# Fitting a nanobody to Replication factor A protein 3

This site on Replication factor A protein 3 from Sordariomycetes poses a mixed chemical problem. Aliphatic side chains lie among acidic, basic and polar groups, so a binder has to cover greasy surface without stranding groups that would otherwise face water.

Target sequence: MEPISTPRVSGRYIESYINKNVMIVGKVIQVRGTEALIDADGQISINLTAQEHLTPGNACQIIGKVNTDLSIKVLTSKDLGDNVDYNVVQSVVDATQQYREMFVFDN

Starting nanobody: QWQLVESGGGLVQAGGSLRLSCTASGFTVSEVTMGWYRQTAGNEREWVAFINRNGGTEYADSVKGRFTISRDNAKNTVYLQMNSLKPEDTAVYYCAAFSVRRGKKSWGQGTPVTVSS

Backbone model:
């Protein structure tokens, strides 16, 4: 992927980005040790390092690499608090993916 | 219930070819990400190849150019064509299916492949 390509994804798109870096926003469901589970139009496992501060119930932004089992290895995270409209989040993702499909997808 | 059944493994001489099959039941292979993994004794499973819902494929560097993953939607089956086999390809090969929408991962029981020198 080119340097500008940290695409915004969610569960419905993540399968197209295996082995690529992505940005995903979702609701933190649980945090256990080095693993977190988030809901972002699907249940996505996040492989954490010791530096992430995720709060169950809050939204988070994850930048990371998609593994072949569809989990994400975290590069950076950000706590977005508890006042995030997930319908808006998904609408933005859908819009950016439709733009990418129109110009990147050649079939 | 999702089930995956691998077949086609066996003993083959170096330089030979095998085609592995993975037939799915309980779901449609074109609606999830399908993959092949392999495992040798004492090691973690190693990813080999995947095919995603839109037909995109990728391969581990160790098999690129020699292995091909493909899908036959009418038979609900995924294949791994393995050419130019080497002794280091000897492993138990597993088919896997992953869906984040359904929160599911499923694995087959594995099919052993032995490549003799």
């Amino acid at each position: 992927m080119e340097p500008i390509s940290t695409p915004r994804v969610s569960g419905r798109y993540i399968e197209s980005y295996i082995n690529k870096n992505v940005m995903i926003v979702g609701k933190v469901i649980q945090v256990r040790g080095t693993e977190a589970l988030i809901d972002a139009d699907g249940q996505i496992s996040i492989n954490l390092t010791a530096q992430e501060h995720l709060t169950p119930g809050n939204a988070c932004q994850i930048i990371g690499k998609v593994n072949t089992d569809l989990s994400i290895k975290v590069l950076t995270s950000k706590d977005l608090g508890d006042n995030v409209d997930y319908n808006v989040v998904q609408s933005v993702v859908d819009a950016t993916q439709q733009y990418r499909e129109m110009f990147v997808f050649d079939n | 219930q999702w089930q995956l059944v691998e077949s086609g493994g066996g003993l083959v001489q170096a330089g030979g070819s095998l085609r592995l099959s993975c037939t799915a039941s309980g779901f449609t292979v074109s609606e999830v990400t399908m993959g092949w993994y392999r495992q040798t004794a004492g090691n973690e499973r190693e990813w080999v190849a995947f095919i995603n819902r839109n037909g995109g494929t990728e391969y581990a560097d160790s098999v690129k150019g020699r292995f091909t993953i493909s899908r036959d939607n009418a038979k609900n089956t995924v294949y791994l064509q393995m050419n130019s086999l080497k002794p280091e390809d000897t492993a138990v090969y597993y088919c896997a299916a992953f869906s984040v929408r359904r929160g599911k991962k499923s694995w087959g029981q594995g099919t052993p492949v032995t490549v003799s020198s």

All structures and outcomes here are computed predictions, and none has been checked at the bench. Residues are numbered sequentially along each chain, not by an antibody scheme. Each variant is compared with the parent, meaning the best design so far, and edits carry forward only where stated.

## CDR3 and CDR2 against the target's loops and strands

K105T changes a CDR3 lysine that forms a salt bridge with target D69. The variant ranks far lower and has no reliable binding pose. Threonine is short and neutral, so the lost charge pair is the likely cause.

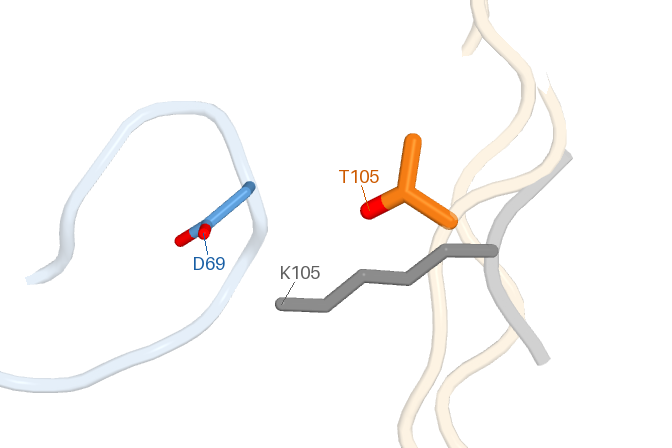
K105T laid onto the parent's pose, with the old side chain in gray, the new one in orange and target D69 in blue. Dashes in these pictures mark polar contacts in a single prediction; some don't hold up in repeat predictions, and the text doesn't count them.

K105S puts serine in place of the same partner of target D69. This too ranks far below the parent, with no dependable placement. A small hydroxyl apparently cannot replace lysine's reach and charge.

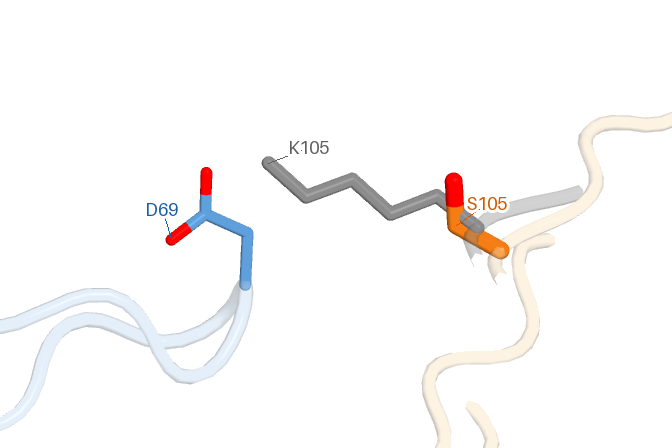
K105S laid onto the parent's pose beside target D69.

N54K and V100P come together. In CDR2, N54 only grazes target S16, while V100 in CDR3 nestles against target G11, I14, I44 and L70 and shares a backbone hydrogen bond with target Q43. The pair ranks far lower, leaving the complex uncertain. Proline may disrupt that backbone pairing, though neither edit is isolated.

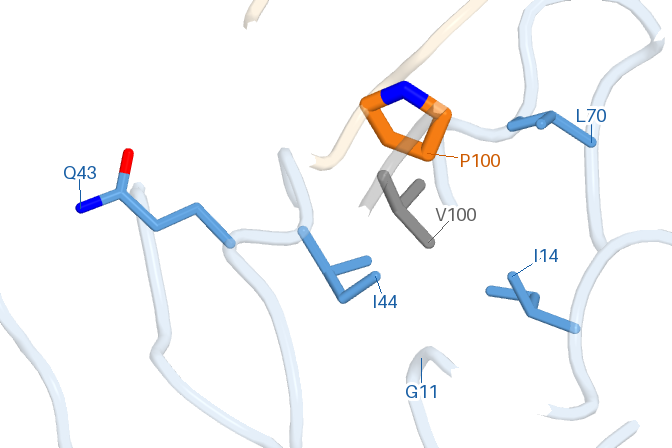
V100P among target G11, I14, Q43, I44 and L70.

F50I replaces a CDR2 ring that rests on target loop residues I18 and T68. It ranks higher and becomes the parent. I50 keeps only the T68 contact, while binder N52 now leans on target E15. The smaller side chain may let CDR2 settle differently in this background.

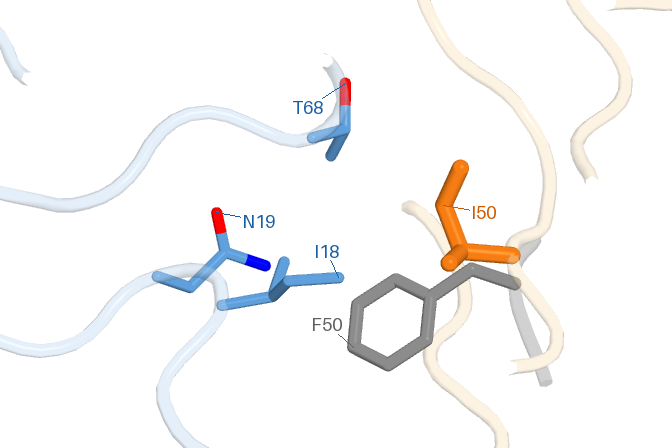
F50I beside target I18, N19 and T68.

## Around the target's helix

T33S removes a methyl group from a CDR1 threonine that hydrogen-bonds to E15 in the target's helix. The result ranks far lower, and no convincing pose emerges. Serine retains the hydroxyl, so that bond alone does not explain the drop.

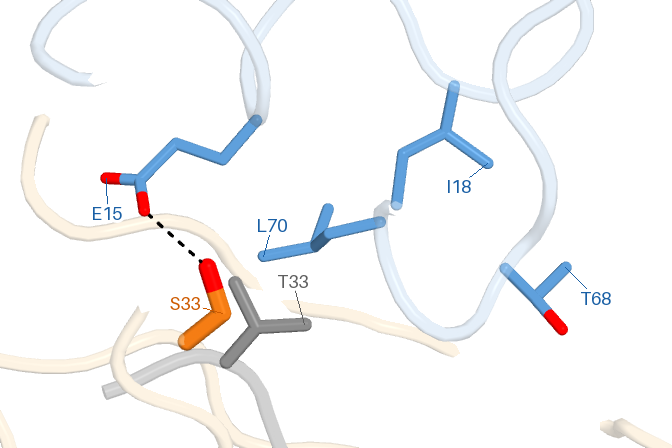
T33S near target E15, I18, T68 and L70.

T33R with K105I alters both the hydrogen-bond partner of target E15 and the salt-bridge partner of target D69. Together they rank far lower, without a trustworthy pose. Losing lysine's charge could suffice, so arginine's own effect is unknown.

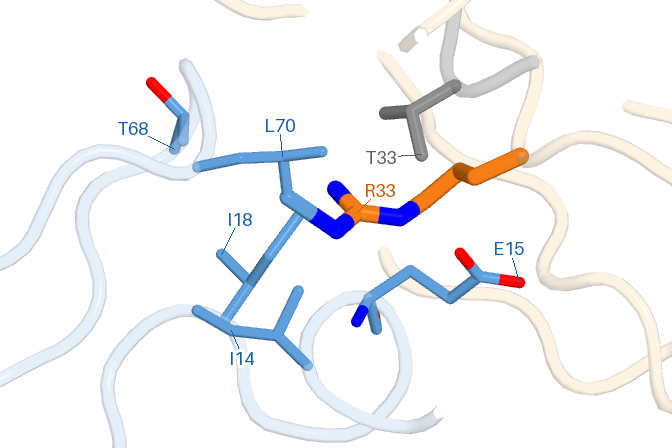
T33R near target I14, E15, I18, T68 and L70.

N52A trims the CDR2 asparagine lying against target E15. The ranking is essentially unchanged, and the parent keeps N52. Alanine still touches E15, which suggests that the amide contributes little here.

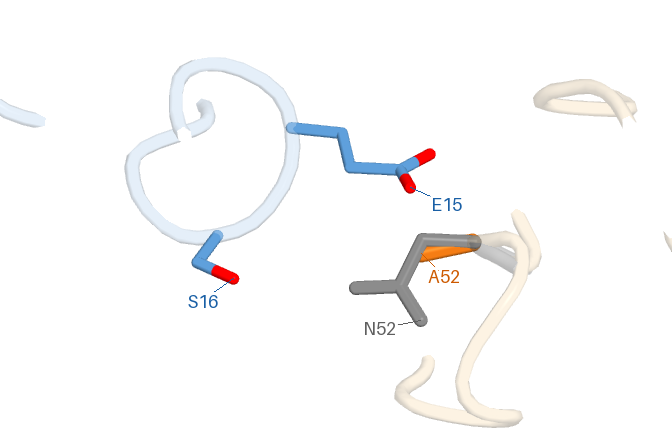
N52A beside target E15 and S16.

R53H is paired with V100Y. R53 in CDR2 lies against target E15, forms a salt bridge with it and hydrogen-bonds to the backbone of target R12, while V100 covers the nonpolar patch around target I44. This variant ranks lower. Histidine touches and hydrogen-bonds to E15 but loses the salt bridge and the R12 bond, and binder N52 gains a bond to the E15 backbone. Tyrosine keeps the backbone pairing with target Q43 and touches G11 and R12, giving up I14, I44 and L70. Either set of losses could be responsible.

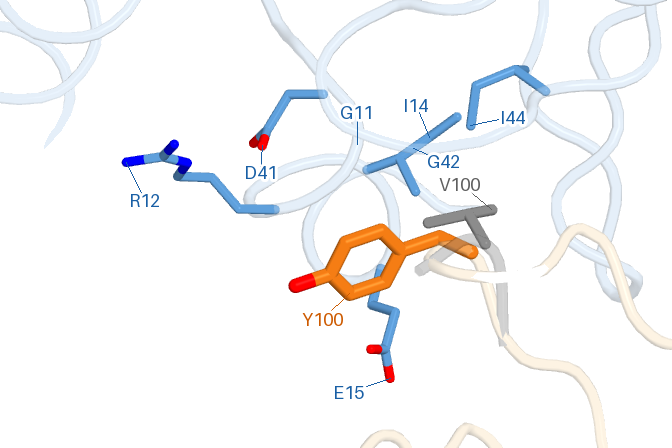
V100Y with target G11, R12, I14, E15, D41, G42 and I44.

V100N places an amide where valine meets target G11, I14, I44 and L70. It falls far down the ranking and cannot be placed with confidence. A polar group probably pays to shed water here and finds few partners in return.

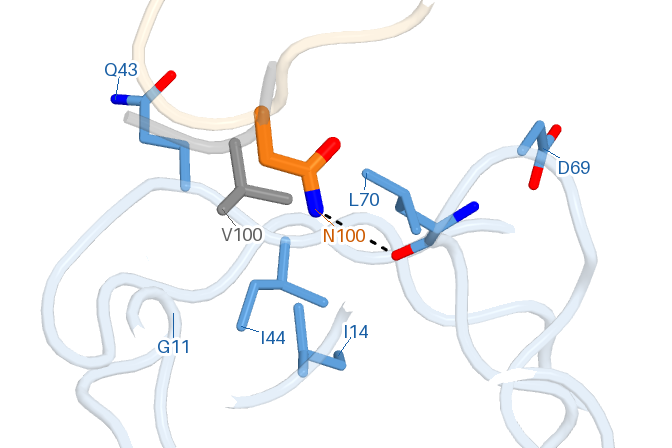
V100N among target G11, I14, Q43, I44, D69 and L70.

## CDR1 and CDR3

V32Y enlarges a CDR1 residue that just brushes target E15. The variant ranks lower. Tyrosine finds no consistent target contact, binder V100 loses target I14, and binder R101 moves against target G11 and R12. The cost may be indirect, through poorer packing and two positive charges drawn together.

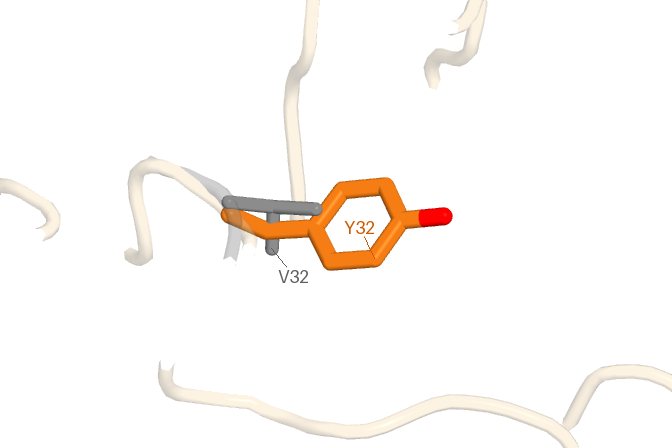
V32Y on the nanobody, with no target residue near enough to show.

T33Y and V100S change the hydroxyl partner of target E15 and the valine on the nonpolar patch. The combination ranks far lower and yields no credible arrangement. Crowding at binder position 33 and lost hydrophobic contact at 100 are both plausible, but cannot be separated.

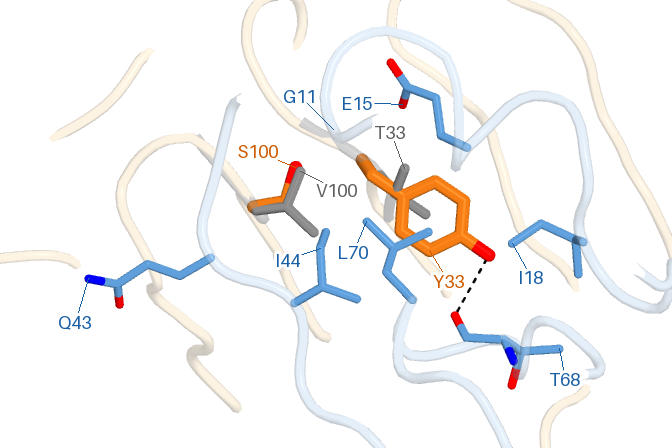
V100S and T33Y with target G11, E15, I18, Q43, I44, T68 and L70.

T33D substitutes a carboxylate for the hydroxyl that bonds to target E15. It ranks far beneath the parent, with the binding geometry unresolved. Aspartate would normally be unable to donate that bond and probably repels the glutamate.

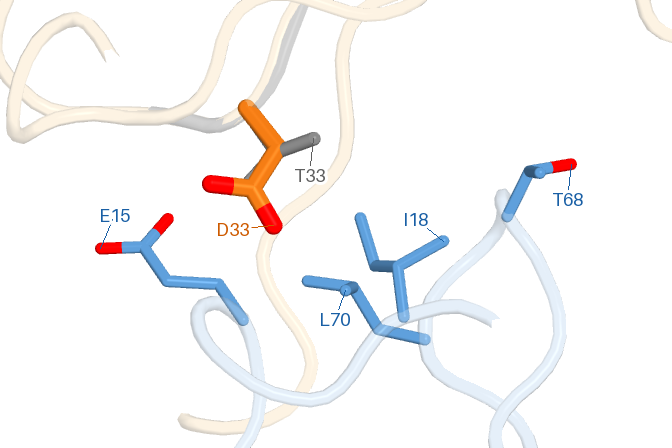
T33D laid onto the parent's pose near target E15, I18, T68 and L70.

V100A shortens the valine on the nonpolar patch, while K105Q neutralizes the partner of target D69. The ranking is far lower, and the pose is in doubt. Reduced packing and the missing salt bridge may both contribute.

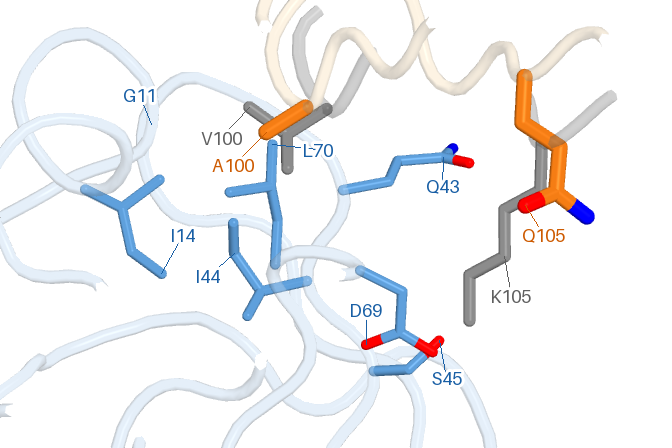
V100A and K105Q with target G11, I14, Q43, I44, S45, D69 and L70.

T33N offers target E15 an amide in place of threonine's hydroxyl. This variant ranks far lower, with no well-defined complex. Asparagine can donate hydrogen bonds, so size and geometry seem to matter as well.

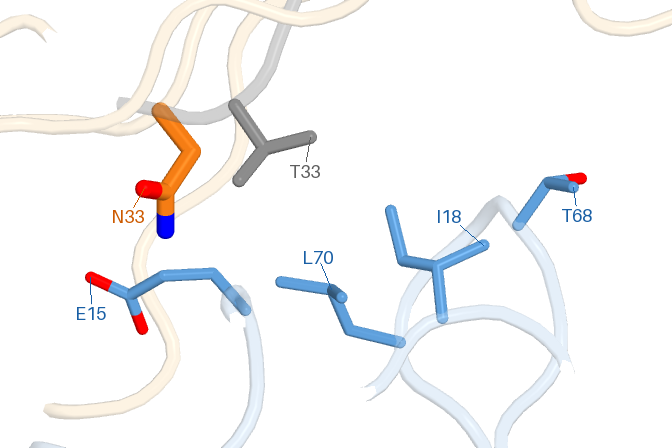
T33N near target E15, I18, T68 and L70.

## The CDR3 rim

G103L adds a side chain to a CDR3 glycine that scarcely meets target Q43. It ranks lower. Leucine does rest on Q43, but binder V100 loses target I14, and binder R101 presses against target G11 and the like-charged R12. As with V32Y, shifts elsewhere probably outweigh anything the added bulk offers.

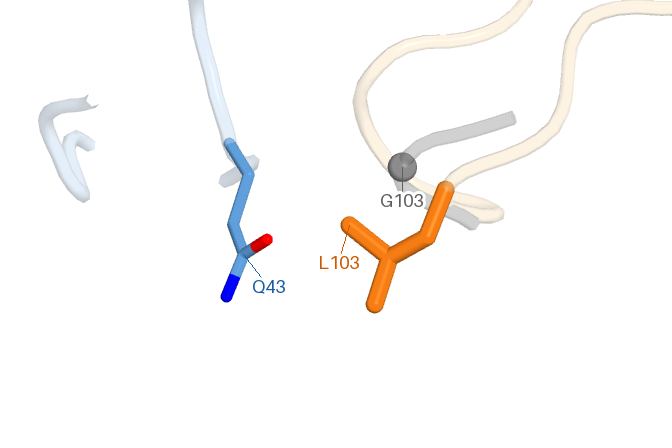
G103L beside target Q43.

R101K swaps a CDR3 arginine that only skims target D41 and G42. The variant ranks higher and takes over as parent. Lysine makes just a glancing contact with G42, so the contacts offer no clear explanation.

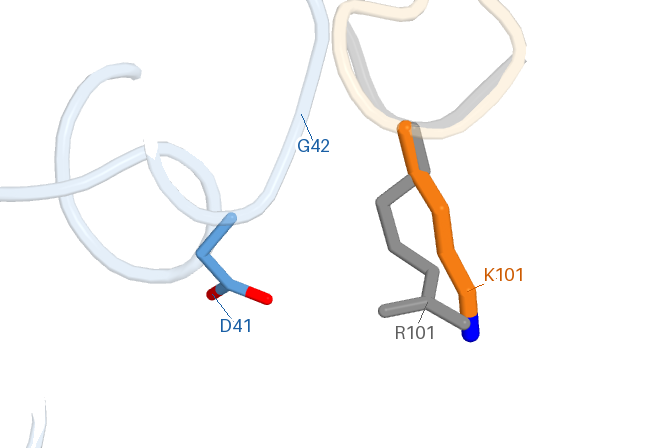
R101K beside target D41 and G42.

## Where CDR1 meets CDR2

T33S and I50F are combined on this parent, where T33 bonds to target E15 and I50 touches target T68. The pair ranks higher, and both edits are kept. Serine preserves the E15 bond, the restored phenylalanine lies against target E15, I18 and L70, and binder W47 and E58 also gain contact with I18.

Earlier, serine ranked far lower alongside I50, and phenylalanine trailed isoleucine alongside T33. The positions therefore look coupled, perhaps because removing the methyl group gives the ring room to seat. K101 is also present now, so its influence cannot be excluded.

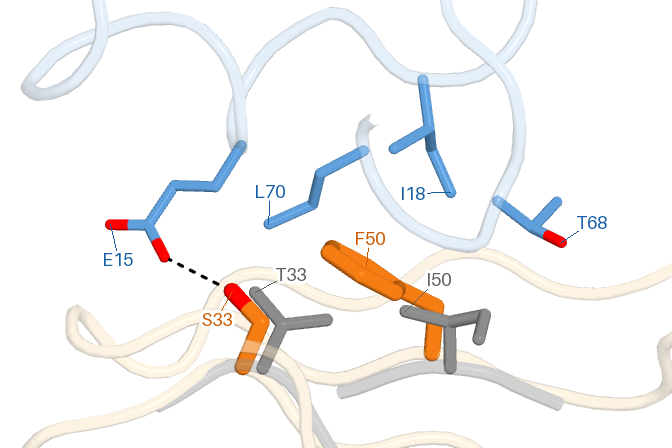
I50F and T33S with target E15, I18, T68 and L70.

## The interface as a whole

That last variant is the best overall, ranking far higher than the start with a confidently predicted interface. Because position 50 returns to phenylalanine, its net edits are T33S and R101K.

Final nanobody: QWQLVESGGGLVQAGGSLRLSCTASGFTVSEVSMGWYRQTAGNEREWVAFINRNGGTEYADSVKGRFTISRDNAKNTVYLQMNSLKPEDTAVYYCAAFSVKRGKKSWGQGTPVTVSS

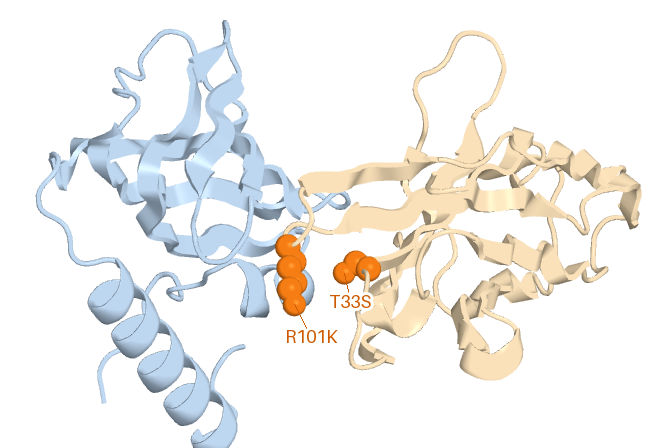
The final complex, with the target pale blue, the binder pale orange and side chains that differ from the start as orange spheres.

The predictions favor a hydrophobic center flanked by positive partners for the target's acids. In CDR3, that means compact, nonpolar V100 on target G11, I14, I44 and L70, its backbone paired with Q43, and long, cationic K105 reaching target D69. Target E15 is best served by binder R53 and a small hydroxyl at position 33, with serine favored alongside F50 and threonine alongside I50. Binder aromatics W47, F50 and F98 cover target I18, T68, D69 and L70, while framework Y37 hydrogen-bonds to target T68.

At the binder's periphery, position 52 tolerates alanine, and 101 does better with lysine than arginine. The predictions argue against neutral residues at 105, polar ones at 100, larger or acidic ones at 33, and added bulk at 32 or 103.